# Antibody changes against a Micromonospora anti-sigma factor antagonist

Target, the anti-sigma factor antagonist from Micromonospora: MQLPTPGEGSGRVVLAPVGDLDIATVPGLERTLDEALGRVGLLEIVVDLSAVTFLDSTAVAALLRGAAEAVGRGATLRLIDPQPVVSRVLRITAVGRLLGLPDDHGDRPPGVADPAPWRR

Starting antibody Fv, numbered sequentially along each chain: VH: QVQLVQSGAEVKKPGASVKVSCKASGYAFLYYFMHWVRQAPGQGLEWMGYILPLDGYTSYHQNFKDRVTMTRDTSISTAYMELSRLRSDDTAVYYCARLNFILGKQLGFDIWGQGTTVTVSS VL: DIVMSQSPSSLSASVGDRVTITCKSSQSILIENNGKNALAWYQQKPGKSPKLLIYWADKLESGVPDRFSGSGSGTDFTLTISSLQPEDFATYYCQQLKGTYTFGQGTKLEIK

Predicted structure:
Amino acid sequence: MQLPTPGEGSGRVVLAPVGDLDIATVPGLERTLDEALGRVGLLEIVVDLSAVTFLDSTAVAALLRGAAEAVGRGATLRLIDPQPVVSRVLRITAVGRLLGLPDDHGDRPPGVADPAPWRR
Amino acid sequence: QVQLVQSGAEVKKPGASVKVSCKASGYAFLYYFMHWVRQAPGQGLEWMGYILPLDGYTSYHQNFKDRVTMTRDTSISTAYMELSRLRSDDTAVYYCARLNFILGKQLGFDIWGQGTTVTVSS
Amino acid sequence: DIVMSQSPSSLSASVGDRVTITCKSSQSILIENNGKNALAWYQQKPGKSPKLLIYWADKLESGVPDRFSGSGSGTDFTLTISSLQPEDFATYYCQQLKGTYTFGQGTKLEIK
């Protein structure tokens, strides 16, 4: 079970779940999201994925819903630091871009008609 | 091509219900919130609510929360809006629209359906 | 709900004119941690669905001519058409996206 790590003095809350995020563990994530969303003065929720080993559709839904609820409170939700397997899921679903992750070539934009192959 | 195609016009009597469909194509339907907006004749745009297709989560505007139901069928990339206990002031064009996000920030409704006219008359 | 008030409700202008439409929100729609205003502008022609023109108050949607621009922050926002074209006659709406997604009542632009 992961406890949220609130951002001091900034309205920023950092959530750092550990392990697999799936139907069995997502209720814990939802609880920490609800706690963050209830913070007075909330500006941003950052979900640190560096210790997350797996992410399924249930977890993606919880993150997208959390993002929509954050906007309703004048705040944002973004993801950081996914491990490779999670990064691939987020890229295939396009959710990574929706929630603040750059693509694999984030420092080189997809070229307008650039034929160069995109490499990992 | 990215598009939203809605069901055809409806004529209803007061007290009935109407269910409007919105079929998405050309983008990842599951991961974008779908919004519903209506426009009474000669009037502006009125936001009704949204659904997340991935899990069916909904949020409704207070003016509609006791009469509206938004659903979807993920196998055919289609969202639905049902409005019950219709009255004459529900006469409007009903739109579905996709909310675009980039980098956790809401941009706006970048794709709209063509609209569905619902007429409620006795 | 955050109330969005547009002015004027209608106007007439000639091809080539600079046109300005304003939109006021009843409370700030700035998202402070990223500096973006949750404000969009739409164009709607008769019998058609709305079309997104501007997002984040000042960013031009892809495919929209650069004669359209947006400005403002907090509660006061402006849509500008720098050189009006015949195809620009339409009704224009602002929308806040901070909560409940409310629209302004619209501004009808007629071309003389």

All structures and binding outcomes here come from computation, and none has been measured.

## Step 1

Problem: In the starting design, our first reference, heavy-chain H:Y31 rests on target residues V60, T93 and V95 (target residues carry no prefix). H:L52 meets A61 and L64, and H:G104 shares a backbone hydrogen bond with L98. What does H:Y31F + H:L52Y + H:G104Y do?

Solution: It is predicted to weaken binding greatly. No reliable pose emerges, so crowding by the new tyrosines is only a possibility.

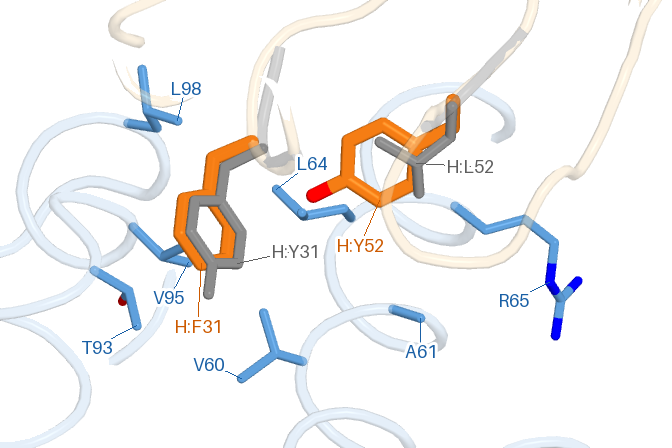
H:Y31F + H:L52Y overlaid on the reference pose near V60, L64 and V95, with old side chains gray, new ones orange and target residues blue. Throughout, dashed lines are the polar contacts of just the one model drawn; the text follows the consensus of the predictions, so the two can differ.

## Step 2

Problem: H:Y31 meets V60, T93 and V95, while light-chain L:I31 lies against G74 and L:N34 grazes T76. How does H:Y31F + L:I31K + L:N34F fare?

Solution: The variant is expected to be a much weaker binder. Its placement is uncertain, and no single change can be blamed.

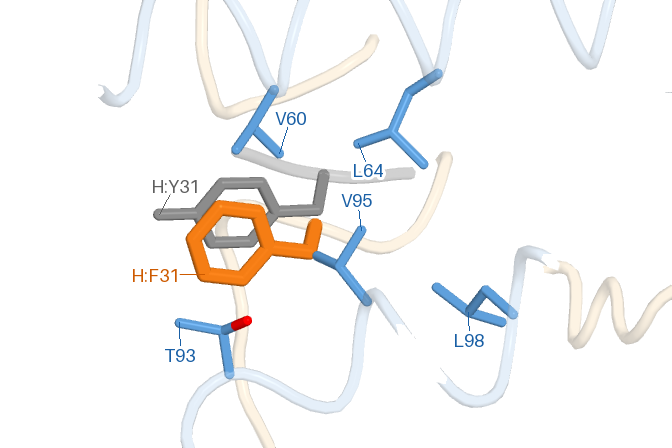
H:Y31F beside V60, T93 and V95.

## Step 3

Problem: H:F33 covers L64 and A68. H:I102 brushes R97 and L98, and L:K98 skims V71, G72 and G74. What follows from H:F33R + H:I102E + L:K98Y?

Solution: These changes are predicted to weaken binding sharply, leaving no dependable pose. Arginine's charge may suit the nonpolar L64 and A68 poorly.

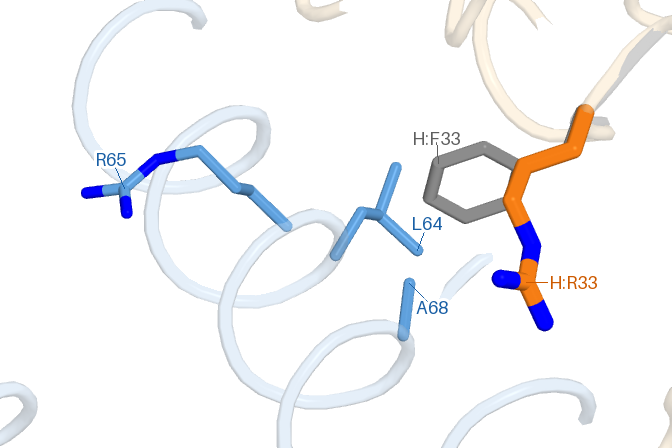
H:F33R overlaid on the reference pose near L64, R65 and A68.

## Step 4

Problem: H:L52 contacts A61 and L64, H:Y57 leans on R65, and L:N34 just reaches T76. What about H:L52I + H:Y57Q + L:N34V?

Solution: A much weaker binder is expected. Isoleucine branches nearer the backbone than leucine and might fit the helix differently, but the complex is too uncertain to tell.

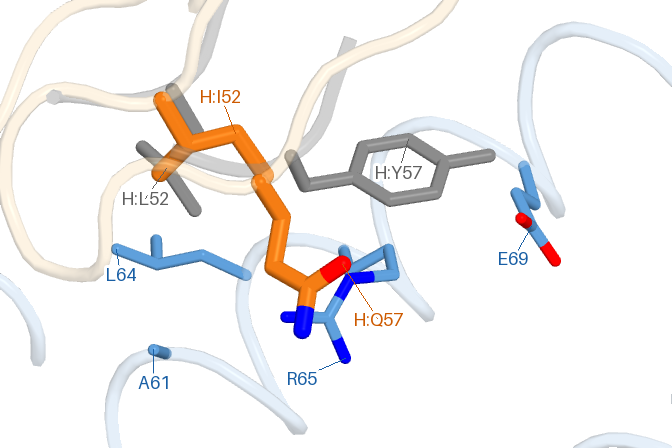
H:L52I + H:Y57Q near A61, L64 and R65.

## Step 5

Problem: H:L52 meets A61 and L64, and H:Q106 meets V71. L:N33 sits against L43 and E44, hydrogen-bonding to E44 and T76. What does H:L52Y + H:Q106M + L:N33K do?

Solution: It is predicted to weaken binding greatly. With no trustworthy pose, one guess is that lysine cannot reproduce the short amide's hydrogen bonds.

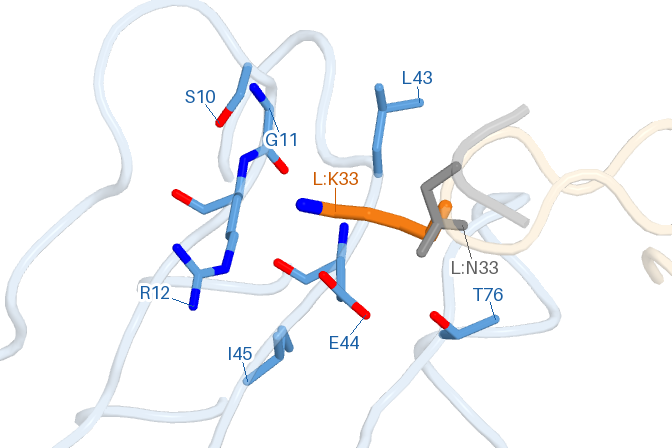
L:N33K overlaid on the reference pose near L43, E44 and T76.

## Step 6

Problem: H:F33 lies on L64 and A68, and L:L97 grazes V71. How does H:F33D + L:L97F compare with the reference?

Solution: It is expected to be a far weaker binder and cannot be placed reliably. Burying aspartate against a nonpolar patch would probably be costly.

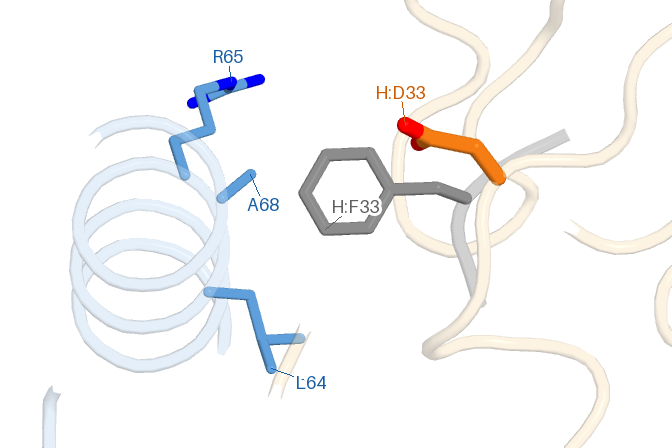
H:F33D beside L64, R65 and A68.

## Step 7

Problem: H:L54 contacts S57, V60 and A61, H:G104 bonds to the L98 backbone, and L:K98 skims V71, G72 and G74. What comes of H:L54F + H:G104L + L:K98V?

Solution: The combination is predicted to weaken binding severely. No pose is convincing, though added bulk at H:54 or lost glycine flexibility could contribute.

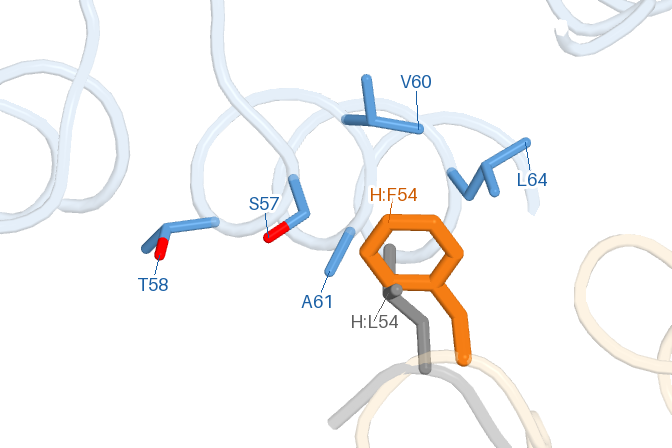
H:L54F near S57, V60 and A61.

## Step 8

Problem: L:I31 rests on G74, and L:E32 lightly touches L43. What is the effect of L:I31N + L:E32I?

Solution: The variant is expected to be a weaker binder. L:N31 only brushes G74, A75 and T76, L:I32 has no lasting contact, and H:Y31 loses V60. The polar amide may cover this loop less well than isoleucine.

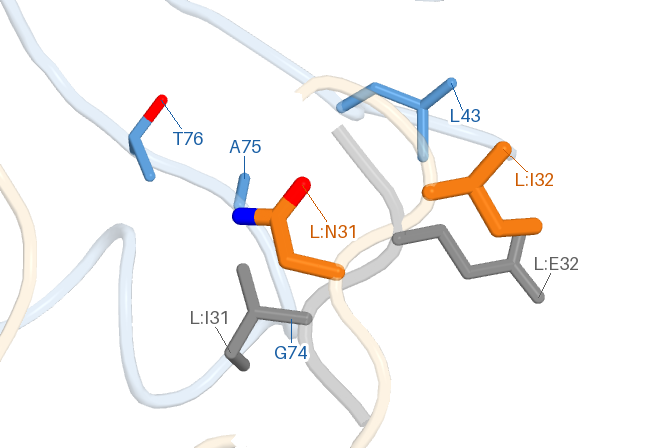
L:I31N + L:E32I near L43, G74, A75 and T76.

## Step 9

Problem: H:F101 contacts L98, and L:I31 contacts G74. L:N33 touches L43 and hydrogen-bonds to E44 and T76. What does H:F101I + L:I31R + L:N33R do?

Solution: It is predicted to weaken binding greatly, and the pose is unresolved. Two long, positive side chains may fit badly where compact, neutral ones sat.

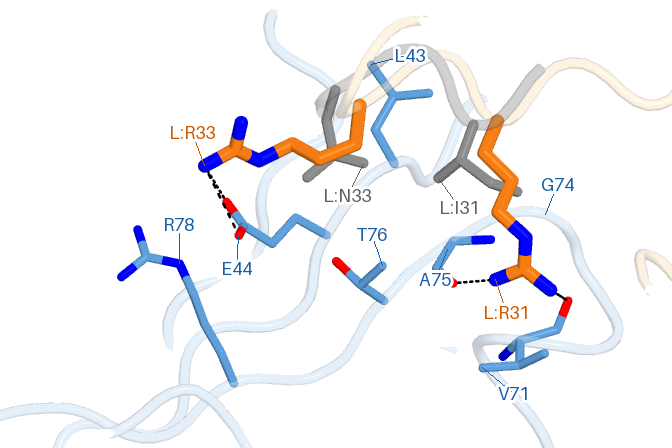
L:I31R + L:N33R near E44, G74, T76 and R78.

## Step 10

Problem: H:Y57 leans on R65. H:L103 touches G100 and shares a backbone hydrogen bond with R97. How does H:Y57L + H:L103Q fare?

Solution: It is expected to be a much stronger binder and replaces the starting design as the reference. H:L57 still meets R65, while H:Q103 keeps the old contacts and adds a backbone bond to L98. Better seating of this heavy-chain loop may explain the gain, although neither change is tested alone.

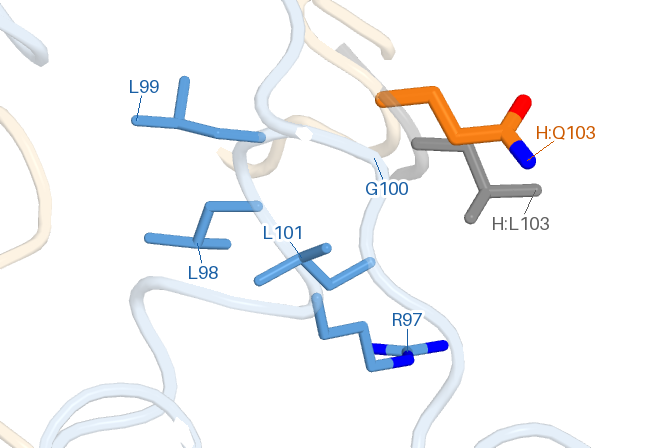
H:L103Q beside R97, L98 and G100.

## Step 11

Problem: H:G104 bonds to the L98 backbone, and L:K98 grazes V71, G72 and G74. What follows from H:G104S + L:K98L?

Solution: The pair is predicted to weaken binding. L:L98 settles against V71 and G72 with a backbone bond to G72, H:F101 gains V71, and H:Q103 bonds to the L77 backbone. However, H:S104 disengages, H:Q103 loses its R97 bond and G100 contact, and H:Y31 loses L64. Those losses apparently outweigh the gains.

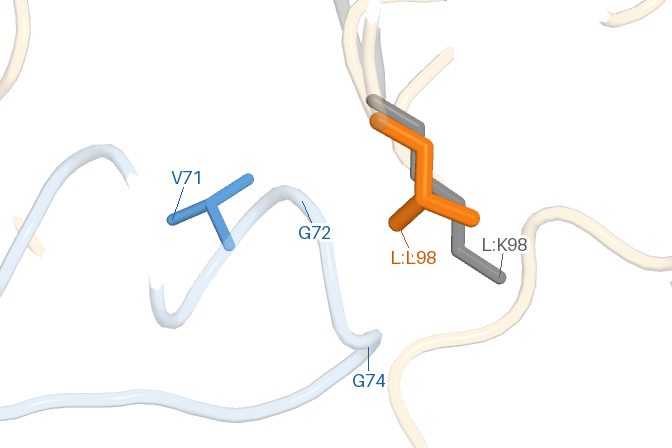
L:K98L near V71, G72 and G74.

## Step 12

Problem: In the reference, H:Y31 covers V60, L64, T93 and V95, and H:F101 touches A67. What about H:Y31Q + H:F101Y?

Solution: A far weaker binder is expected, with no credible pose. Both changes bring polarity to largely nonpolar surfaces, a plausible penalty.

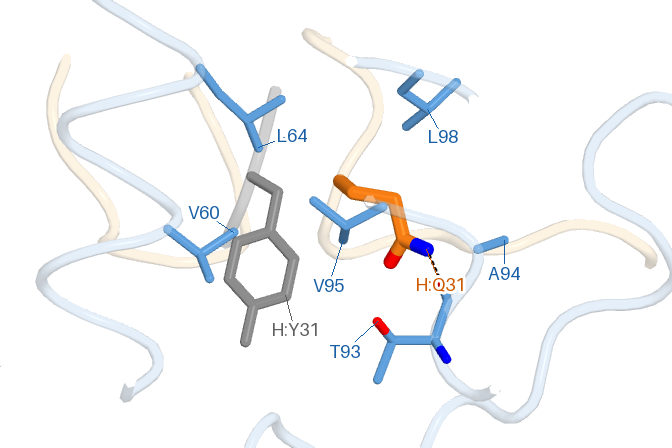
H:Y31Q among V60, L64, T93 and V95.

## Step 13

Problem: H:G26 has no stable target contact, H:A28 brushes T93, and H:F33 covers L64 and A68. What does H:G26L + H:A28S + H:F33P do?

Solution: It is predicted to weaken binding sharply. The complex is poorly defined, but proline removes the aromatic ring and may distort the loop.

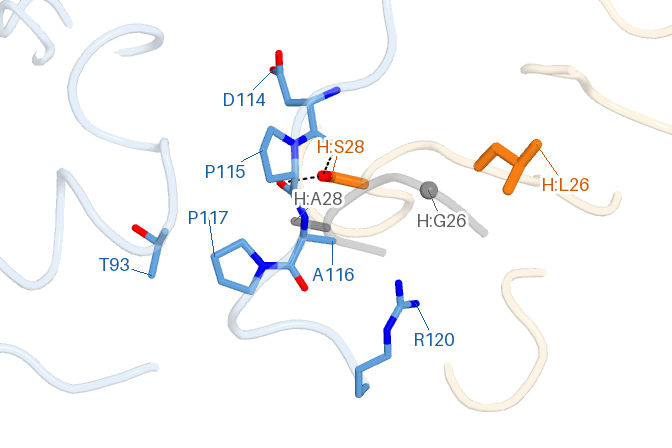
H:G26L + H:A28S near T93, D114 and P115.

## Step 14

Problem: H:A28 grazes T93, H:Y31 meets V60, L64, T93 and V95, and L:L97 just reaches V71. How does H:A28S + H:Y31W + L:L97W fare?

Solution: It is expected to be a much weaker binder. Either tryptophan could be too bulky, though there is no reliable pose to check.

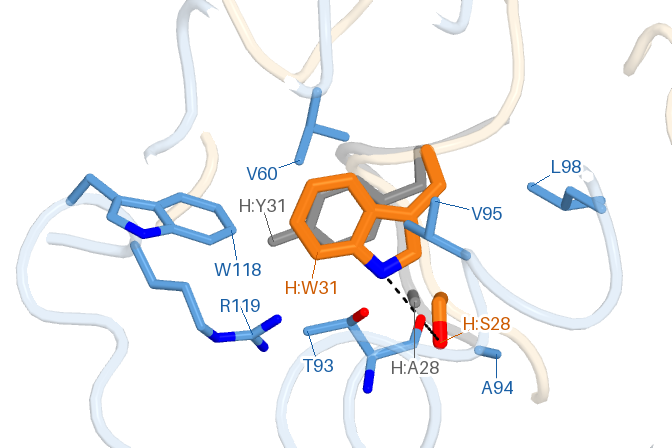
H:A28S + H:Y31W near V60, T93 and V95.

## Step 15

Problem: H:Y31 rests on V60, L64, T93 and V95, H:Q106 meets V71, and H:G108 makes no persistent contact. What comes of H:Y31F + H:Q106V + H:G108A?

Solution: These changes are predicted to strengthen binding, and the variant becomes the reference. H:F31 keeps tyrosine's partners and adds P115 and W118 in the target's tail, while H:Y27 and H:L30 hydrogen-bond to V112 and D114, respectively. Neither H:V106 nor H:A108 steadily engages the target. H:Q103 loses its R97 bond and G100 contact, and H:G104 its L98 bond.

Dropping the hydroxyl may suit the nonpolar surroundings. Yet H:Y31F also appears in steps 1 and 2, so its context evidently matters.

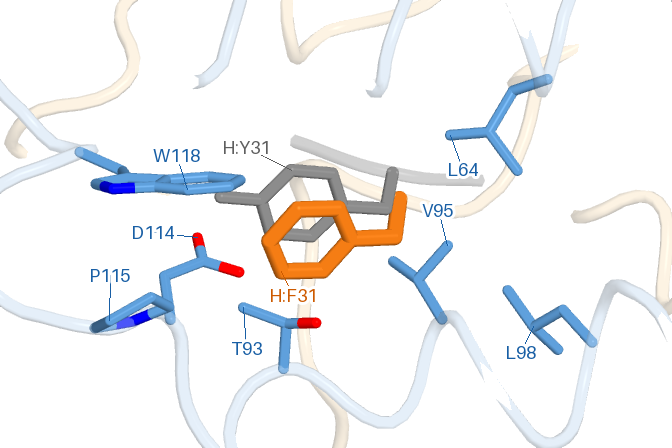
H:Y31F among L64, V95, P115 and W118.

## Step 16

Problem: H:F33 contacts L64, R65 and A68, and H:L54 contacts S57, V60, A61 and W118. What is the effect of H:F33M + H:L54I?

Solution: The variant is expected to be a much weaker binder. H:M33 retains only A68, and H:I54 loses W118. Backbone bonds from H:Y27 to V112 and L:K98 to G72 also disappear. Both replacements are hydrophobic, which suggests that shape matters too.

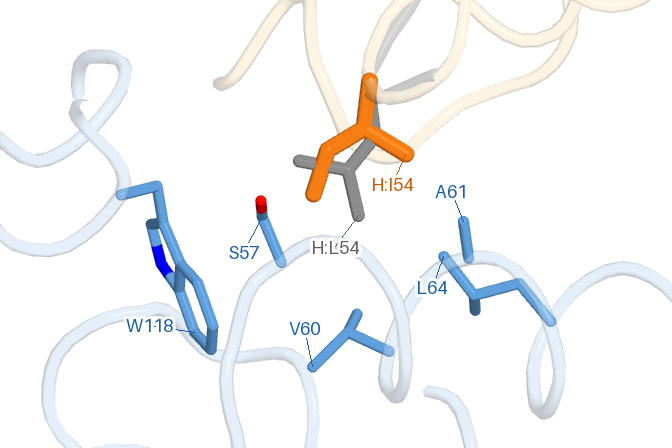
H:L54I near S57, V60, A61 and W118.

## Step 17

Problem: H:L30 touches D114 and W118, with a backbone hydrogen bond to D114. H:L57 touches and hydrogen-bonds to R65, and L:N34 grazes T76. What does H:L30S + H:L57Y + L:N34L do?

Solution: It is predicted to strengthen binding and gives the new reference. L:L34 now lies against T76, and the restored H:Y57 rests on R65. H:S30 has no lasting contact, H:F33 loses R65, and the bonds from H:Y27 to V112 and L:N33 to E44 vanish. Leucine's packing may help, but the contacts do not fully explain the gain.

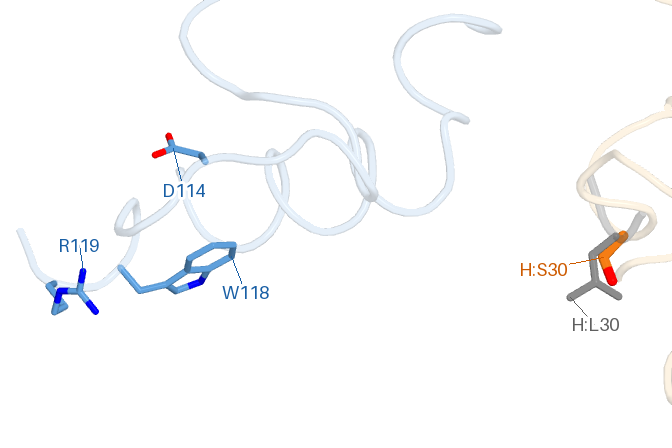
H:L30S near D114, W118 and R119.

## What the target wants

The best design comes from step 17 and is expected to be a much stronger binder than the start. It carries H:L30S + H:Y31F + H:L103Q + H:Q106V + H:G108A + L:N34L.

Final sequence: VH: QVQLVQSGAEVKKPGASVKVSCKASGYAFSFYFMHWVRQAPGQGLEWMGYILPLDGYTSYHQNFKDRVTMTRDTSISTAYMELSRLRSDDTAVYYCARLNFIQGKVLAFDIWGQGTTVTVSS VL: DIVMSQSPSSLSASVGDRVTITCKSSQSILIENLGKNALAWYQQKPGKSPKLLIYWADKLESGVPDRFSGSGSGTDFTLTISSLQPEDFATYYCQQLKGTYTFGQGTKLEIK

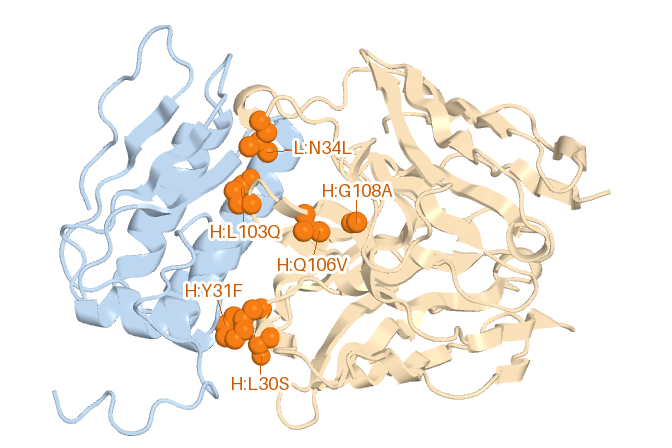
The final complex, with the target pale blue, the binder pale orange and side chains that differ from the start as orange spheres.

The predictions favor aromatic rings against the target's helices: H:F31 on V60, L64, T93 and V95, H:Y32 on L98, H:F33 on L64 and A68, and H:F101 on A67 and V71. Leucines at H:52 and H:54 surround A61, while R65 forms a salt bridge with H:D55 and accepts tyrosine or leucine at H:57.

Beside this core, they favor nonpolar H:I102 against R97 and L98, and glutamine at H:103, bonding to the L77 and L98 backbones. On the light chain, aliphatic L:I31 and L:L34 cover G74 to T76, the L:N33 amide bonds to T76, and L:E32 and L:K98 make backbone bonds to G74 and G72.

They disfavor variants that replace H:F33, H:L52, H:L54 or H:G104, put glutamine or tryptophan at H:31, or add positive charge at L:31 or L:33. Since all changes came in groups, each preference remains an inference.